Designing a minibinder against fish myomaker

The target is myomaker from teleost fish, a membrane protein that muscle precursor cells need in order to fuse.

Target sequence: MGAFIAKMLLPTISSLVFVPAASVAAKRGFHMEAMVYFFTMFFTAIYHACDGPGLSILCFMKYDILEYFSVYGTAISMWVTLLALGDFDEPKRSSLTMFGVLTAAVRIYQDRLGYGIYSGPIGTAVFMITVKWLQKMKEKKGLYPDKSVYTQQVGPGCCFGALALMLRFYFEEWDYAYVHSFYHVSLAMSFILLLPKKNRYAGTGRNAAKLNCYTLCCCV

The site combines helix residues, including F4, M8, D51, Y63, D64, E67, F169 and E173, with loop residues such as G52 to L55 and D111 to Y115. The binder has 94 residues and initially meets the target through its second and third helices.

Starting binder: GPEDEEAEKAYLKKLKPKLEEYKKEAKELKAEVERKVRETDDEEEIEMAKMKVKENLRKVQIVVRKMKGLPNADPKDIEKGKKLVQILLEVLDL

The predicted pose of the binder on its target:
Amino acid sequence: MGAFIAKMLLPTISSLVFVPAASVAAKRGFHMEAMVYFFTMFFTAIYHACDGPGLSILCFMKYDILEYFSVYGTAISMWVTLLALGDFDEPKRSSLTMFGVLTAAVRIYQDRLGYGIYSGPIGTAVFMITVKWLQKMKEKKGLYPDKSVYTQQVGPGCCFGALALMLRFYFEEWDYAYVHSFYHVSLAMSFILLLPKKNRYAGTGRNAAKLNCYTLCCCV
Amino acid sequence: GPEDEEAEKAYLKKLKPKLEEYKKEAKELKAEVERKVRETDDEEEIEMAKMKVKENLRKVQIVVRKMKGLPNADPKDIEKGKKLVQILLEVLDL
């Protein structure tokens, strides 16, 4: 009884780890990214609640649609996190964000089976970051960004990200409830680690928005 | 090389029977959900039958994903798996 209930509820509860990720993003000044993480948490939690006993009242949409938005939210979370890491200037950052949002919506609507649902956003973002960072290295004739960014942020973040993708695509057969839940935790850790410590544009206004109950339905 | 291709063929031979097994299970589970929806108003009984459908759906999705990752997988088998996924999703909305 207890193991059965735990297996049915665990993916739902673990999806809530994106609330701490959203809170961290907001504290660092990444308010758009915080909202995207909250969007992902909302649909992922409801999607998994439809799997659980006694939670079916939360199934206000078709299961197919909830799955779609769960996958879509995850993909755009990966996209905006990597764009933040790349530290692109405005308005380029806003344009790339919207382009990825629209492209991911269409791509995932057409086919959300396979490995390509996340490899597209990740691959595109990594390519763009690599090009920008190599150009900066050539201009400065030195390492860009600082070595501490690679060892404290990019390295650990990519490790948890790789672990998350391995859990999602290769290990769920073993035990869906526990593996998928650990995938949520690993992915949230990856976002927190990859996201820069401060948003370069934070504080350019006099009263920067804070993460609060209006923004995310949760005070953190 | 020929060794890589033979290993892939062996793996595909392993996946195709799994898809057919899951298709057979899906037919049985679909019939069970349709029967419960027709014969009972007990929402918990219907949801328990749908939980078995969700487990079968995950198995089908995994097999389809693995086939899509193999360059020589038959597109017709992949399409059969995708159609099965759609059928199972429709059953969950009953």
């Amino acid at each position: 009884m207890g193991a059965f209930i735990a297996k049915m509820l665990l993916p739902t509860i673990s999806s809530l780890v994106f609330v701490p990720a959203a809170s961290v993003a907001a504290k660092r000044g990444f308010h758009m990214e915080a909202m995207v993480y909250f969007f992902t948490m909302f649909f992922t939690a409801i999607y998994h609640a439809c799997d659980g006993p006694g939670l079916s009242i939360l199934c206000f949409m078709k299961y197919d649609i909830l799955e779609y938005f769960s996958v879509y939210g995850t993909a755009i979370s990966m996209w905006v996190t990597l764009l933040a890491l790349g530290d692109f200037d405005e308005p380029k950052r806003s344009s790339l964000t919207m382009f990825g949002v629209l492209t991911a919506a269409v791509r995932i609507y057409q086919d959300r089976l396979g490995y390509g649902i996340y490899s597209g956003p990740i691959g595109t973002a990594v390519f763009m970051i690599t090009v920008k960072w190599l150009q900066k290295m050539k201009e400065k004739k030195g390492l860009y960004p600082d070595k501490s960014v690679y060892t404290q942020q990019v390295g650990p973040g990519c490790c948890f990200g790789a672990l998350a993708l391995m859990l999602r695509f290769y290990f769920e057969e073993w035990d869906y409830a526990y593996v998928h839940s650990f995938y949520h935790v690993s992915l949230a850790m990856s976002f927190i680690l990859l996201l820069p410590k401060k948003n370069r544009y934070a504080g350019t206004g006099r009263n920067a928005a804070k993460l609060n109950c209006y923004t995310l339905c949760c005070c953190v | 090389g020929p060794e890589d291709e033979e290993a892939e063929k062996a793996y595909l031979k392993k996946l195709k029977p799994k898809l057919e097994e899951y298709k057979k299970e899906a037919k049985e589970l679909k019939a069970e959900v349709e029967r419960k929806v027709r014969e009972t108003d007990d929402e918990e009984e219907i949801e328990m039958a749908k939980m078995k459908v969700k487990e079968n759906l995950r198995k089908v999705q995994i097999v389809v994903r693995k086939m899509k990752g193999l360059p020589n997988a038959d597109p017709k088998d992949i399409e059969k798996g995708k159609k099965l996924v759609q059928i199972l999703l429709e059953v969950l909305d009953l």

Every structure and binding effect here is a computer prediction, not a measurement. Each trial alters the running best, which at first is the starting binder. Replacements always refer to binder residues.

Trial 1. M51->Q is predicted to diminish binding greatly. M51, on helix 2, lies against the target's F4 and M8, and the variant has no reliable placement. Glutamine is similar in length, but its polar amide probably suits this greasy patch poorly.

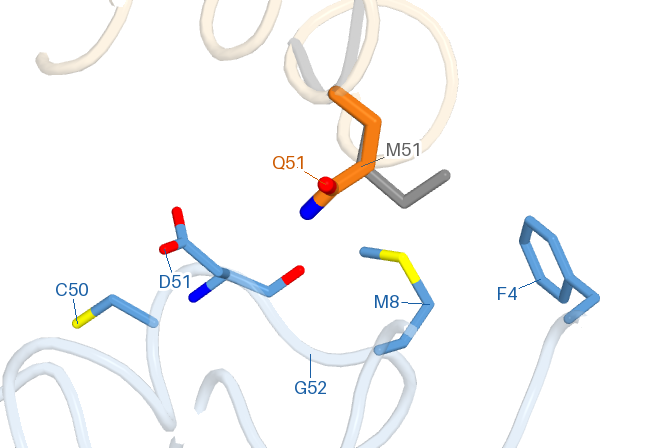
M51->Q overlaid on the earlier pose near target F4 and M8, with the old side chain gray, the new one orange and target residues blue. Dashes in these pictures mark polar contacts in a single prediction; the text counts only contacts that most of the models share.

Trial 2. L89->V is predicted to be harmful. L89, on helix 3, rests on the target's Y63 and D64. With valine the pose becomes uncertain, perhaps because the shorter side chain cannot reach them as well.

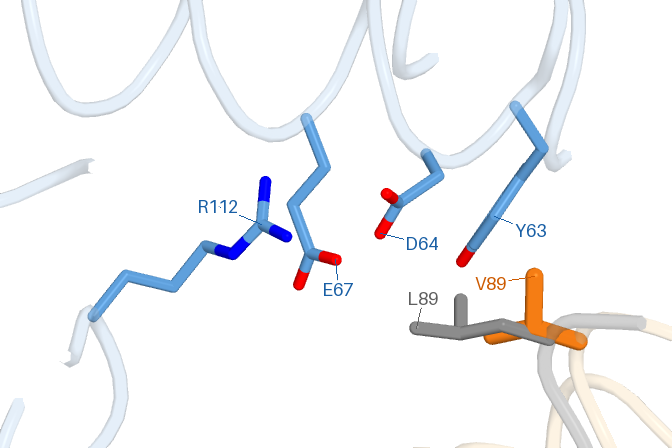
L89->V beside target Y63, D64, E67 and R112.

Trial 3. For K54->M, the prediction is a large loss of binding. K54, on helix 2, forms a salt bridge with the target's D51, hydrogen-bonds to the C50 backbone and lies against Y63. The variant has no dependable pose. Methionine keeps the length but plausibly leaves the D51 carboxylate without a polar partner.

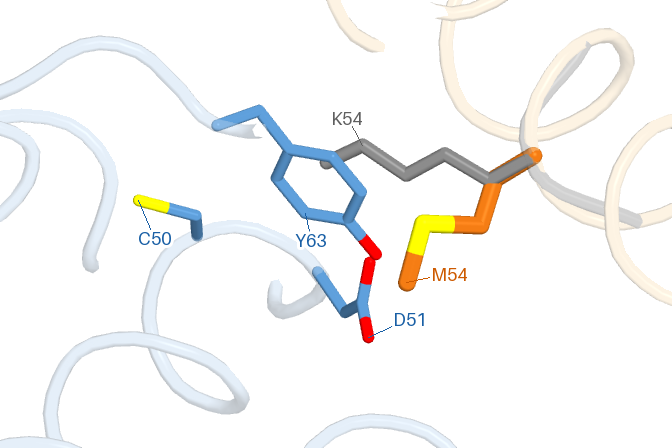
K54->M overlaid on the earlier pose, with target C50, D51 and Y63.

Trial 4. Together, Q61->F and R65->S are predicted to be very harmful. On helix 2, Q61 hydrogen-bonds to the target's E67 and touches L113, while R65 lies along G114, Y115 and F169 and bonds to the F169 backbone. Phenylalanine cannot donate such a bond and serine has little reach. No clear pose emerges, and either replacement could be responsible.

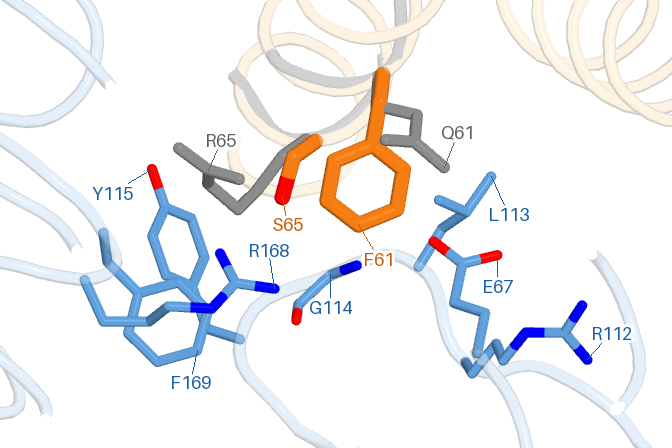
Q61->F and R65->S overlaid on the earlier pose, near target E67, L113, Y115 and F169.

Trial 5. Pairing R65->H with K82->E is predicted to diminish binding sharply. Histidine is shorter than the arginine that reaches the target's F169. On helix 3, glutamate puts a negative charge where K82 paired with the target's D111. Both could hurt, but the uncertain pose leaves their effects unresolved.

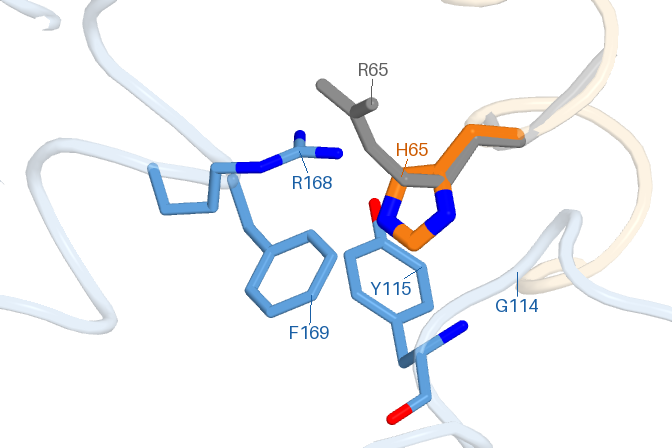
R65->H overlaid on the earlier pose, with target G114, Y115, R168 and F169.

Trial 6. I62->Q is predicted to do considerable harm. I62, on helix 2, sits against the target's E173, and the variant cannot be placed with confidence. A compact hydrophobic side chain may fit here better than a flexible amide, though this contact hardly explains so large an effect.

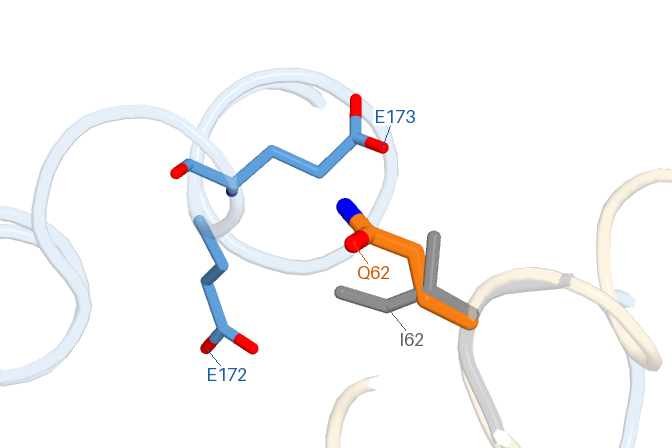
I62->Q overlaid on the earlier pose, beside target E172 and E173.

Trial 7. K82->Q with L89->P is predicted to diminish binding. Glutamine removes the charge facing the target's D111, while proline replaces the leucine on Y63 and D64 and may distort helix 3. The pose is unreliable, and neither replacement can be singled out.

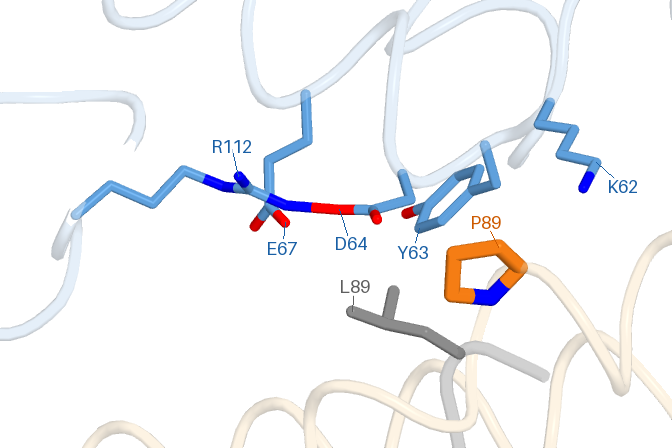
L89->P overlaid on the earlier pose, near target Y63, D64 and E67.

Trial 8. R65->L is predicted to be harmful. Leucine still lies against the target's G114, Y115 and F169, and the binder's V64 gains contact with L113. The hydrogen bond to the F169 backbone disappears, however. Arginine's reach and bonding therefore seem to outweigh any repulsion from the target's nearby R168.

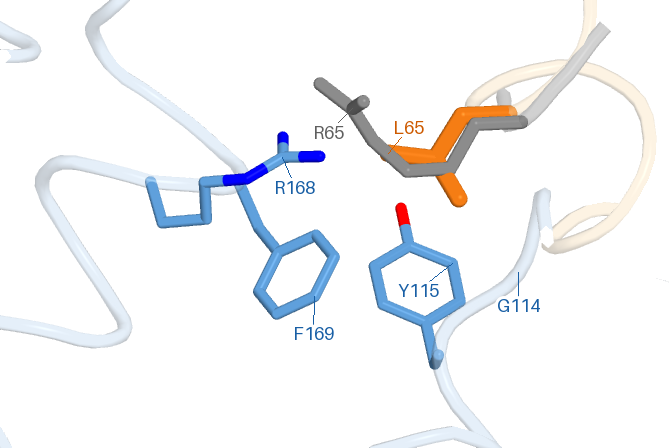
R65->L among target G114, Y115, R168 and F169.

Trial 9. The combination of L57->I and K68->V, both on helix 2, is predicted to be harmless. Position 57 loses its faint contact with the target's Y63, and position 68 trades a salt bridge with D111 for a brush against G114. Elsewhere, the binder's V64 and K82 meet L113 and its D93 pairs with K62, while M51 leaves F4 and R65 loses its backbone bond. Gains and losses may cancel, and the starting binder remains the running best.

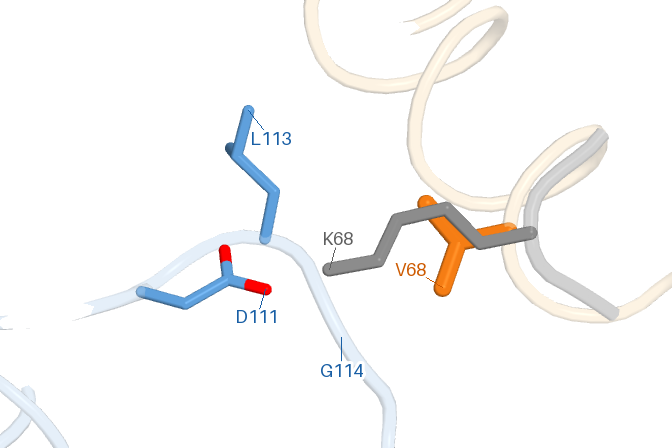
K68->V near target D111, L113 and G114.

Trial 10. L89->Y is predicted to boost binding greatly. Tyrosine keeps leucine's contacts with the target's Y63 and D64 and adds hydrogen bonds to E67 and R112. Its ring probably supplies the bulk that valine lacked while carrying a hydroxyl out to these charged partners. The binder's L57 also settles against Y63, V64 meets L113, and D93 pairs with K62. This becomes the running best.

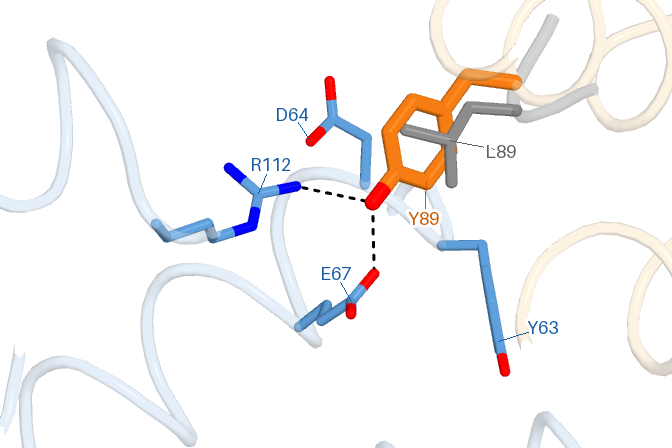
L89->Y with target Y63, D64, E67 and R112.

Trial 11. K54->S is predicted to be helpful. Lysine's contacts with the target's C50 backbone and Y63 give way to a serine hydrogen bond with D51. Set beside the methionine result, this suggests that D51 needs a polar partner, which can be small and uncharged. The binder's E47 gains a bond to the G54 backbone, Y89 leans on E67, and D93 swaps its K62 salt bridge for a bond to the Y63 backbone. S54 joins Y89 in the running best.

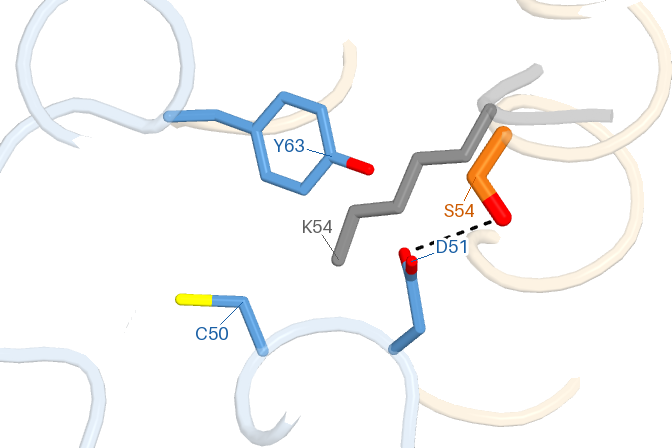
K54->S beside target C50, D51 and Y63.

Trial 12. Making both R58->K and Y89->N is predicted to diminish binding severely. R58, on helix 2, pairs with the target's D51 and lies against Y176. Lysine keeps the charge but lacks arginine's broad bonding tip, and asparagine probably cannot span from Y63 to E67 and R112 as tyrosine does. No trustworthy pose remains, and the two effects cannot be separated.

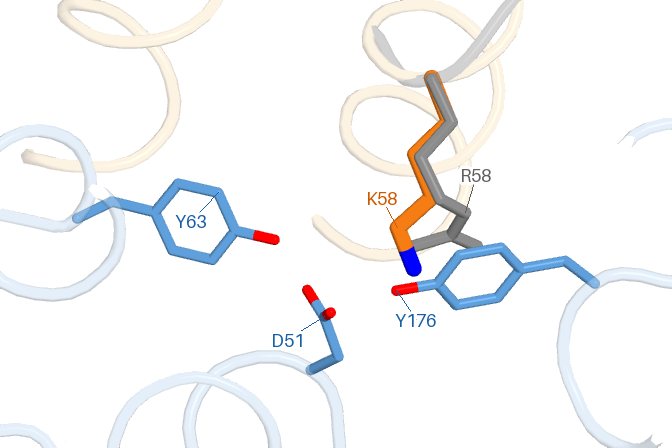
R58->K overlaid on the earlier pose, with target D51, Y63 and Y176.

Trial 13. K82->M is predicted to leave binding about the same. The salt bridge with the target's D111 gives way to hydrophobic contact with L113, which the binder's V64 no longer touches. That bridge thus appears replaceable. The running best keeps K82.

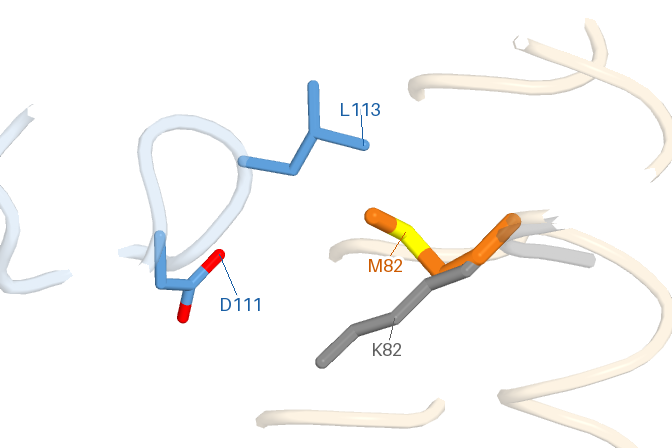
K82->M near target D111 and L113.

Trial 14. E47->L plus R58->P is predicted to be very harmful. Leucine, on helix 2, loses glutamate's hydrogen bonds to the target's G54 backbone and S56. The binder adopts a different pose, with P58 against L113 where R58 had engaged D51 and Y176. Lost polar contacts and a proline within the helix could both contribute.

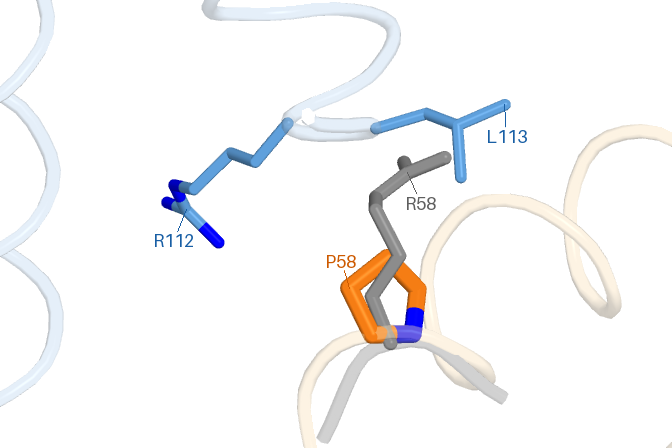
R58->P near target R112 and L113, with the old binder overlaid on the new pose.

Trial 15. E55->Q and L92->Q together are predicted to boost binding. On helix 2, E55 had no stable target contact, and Q55 only grazes F4 and M8. On helix 3, Q92 keeps leucine's contact with Y63 and adds a hydrogen bond to D51. That bond is an attractive explanation, but neither replacement is tested alone. The binder's K18 also pairs with E173, S54 nestles against D51 and R58 bonds to Y47, while K82 lets go of D111. Both replacements enter the running best.

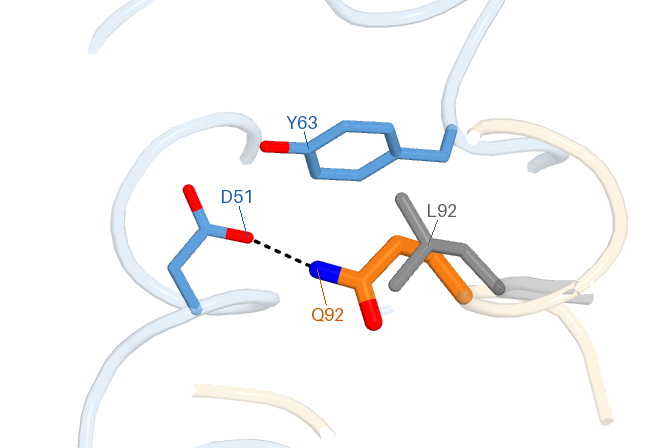
L92->Q with target D51 and Y63.

Trial 16. With K18->N and E47->Q, binding is predicted to change little. Position 18, on helix 1, loses its salt bridge with the target's E173. Q47 still touches S56, but its hydrogen bonds move from G54 and S56 to the C50 and G52 backbone, while the binder's E44 takes over at G54. This loop seems to accept alternative polar partners. Neither replacement is kept.

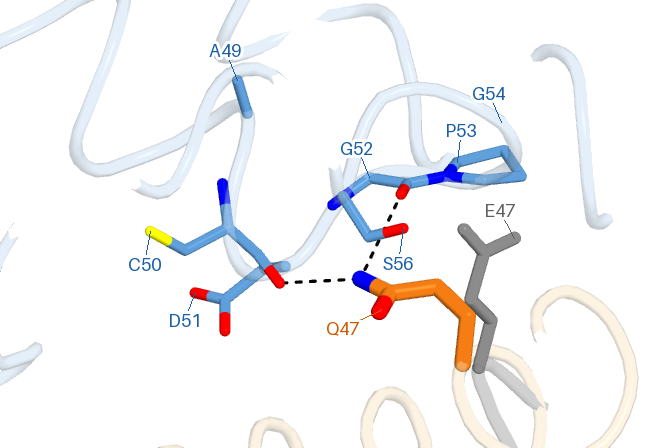
E47->Q beside target C50, G52, G54 and S56.

Trial 17. Q92->D is predicted to diminish binding drastically. Glutamine bonds to the target's D51 and rests on Y63, whereas the aspartate variant has no credible pose. The shorter side chain cannot normally donate a hydrogen bond, and its negative charge probably repels D51.

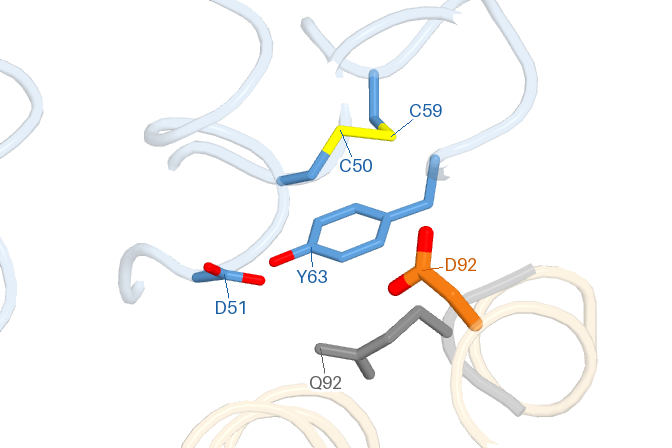
Q92->D overlaid on the earlier pose, near target D51 and Y63.

Trial 18. Q61->K is predicted to be harmless. The hydrogen bond to the target's E67 becomes a salt bridge, and contact with L113 persists. The binder's M51 regains F4, but R58 loses its bonds to Y47 and Y63 and S54 packs less against D51, perhaps offsetting any gain. The running best keeps Q61.

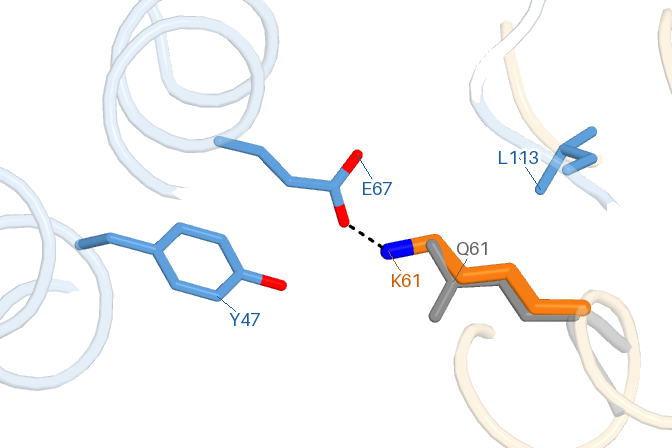
Q61->K with target Y47, E67 and L113.

The best design overall comes from trial 15 and carries K54->S, E55->Q, Y89 from L89->Y, and L92->Q. Its modelled interface is confident, and it is predicted to bind far better than the starting binder.

Final binder: GPEDEEAEKAYLKKLKPKLEEYKKEAKELKAEVERKVRETDDEEEIEMAKMKVSQNLRKVQIVVRKMKGLPNADPKDIEKGKKLVQILYEVQDL

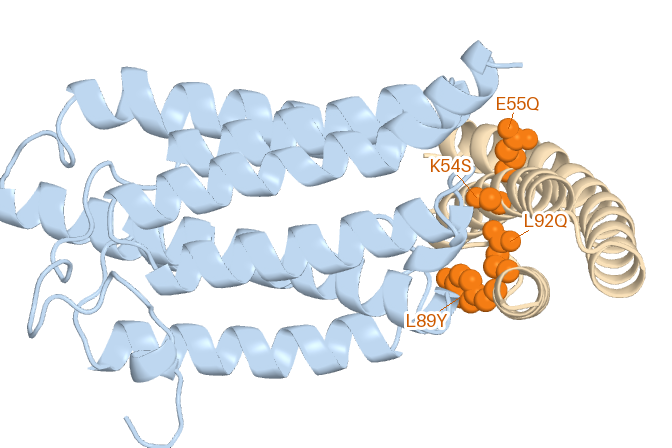
The final complex, with the target pale blue, the binder pale orange and side chains that differ from the start as orange spheres.

The predictions favor a binder that surrounds the target's D51, Y63 and E67 with side chains able to both pack and hydrogen-bond. Tyrosine at binder position 89 gives the largest predicted gain, lying on Y63 and D64 while reaching E67 and R112. D51 is served by a small polar serine at 54, arginine at 58 and glutamine at 92, although the evidence for those last two comes partly or wholly from paired replacements. Position 61 accepts glutamine or lysine facing E67.

Around this center, the predictions favor hydrophobic methionine at 51 near the target's F4 and M8, isoleucine at 62 against E172 and E173, and arginine at 65 along Y115 and F169. Binder positions 18, 57, 68 and 82 appear more forgiving, as does 47 when it stays polar. The predictions argue against glutamine at 51 or 62, methionine at 54, leucine at 65, a short side chain at 89 and an acid at 92. Proline in the contacting helices also looks risky, though it is only tried alongside other replacements.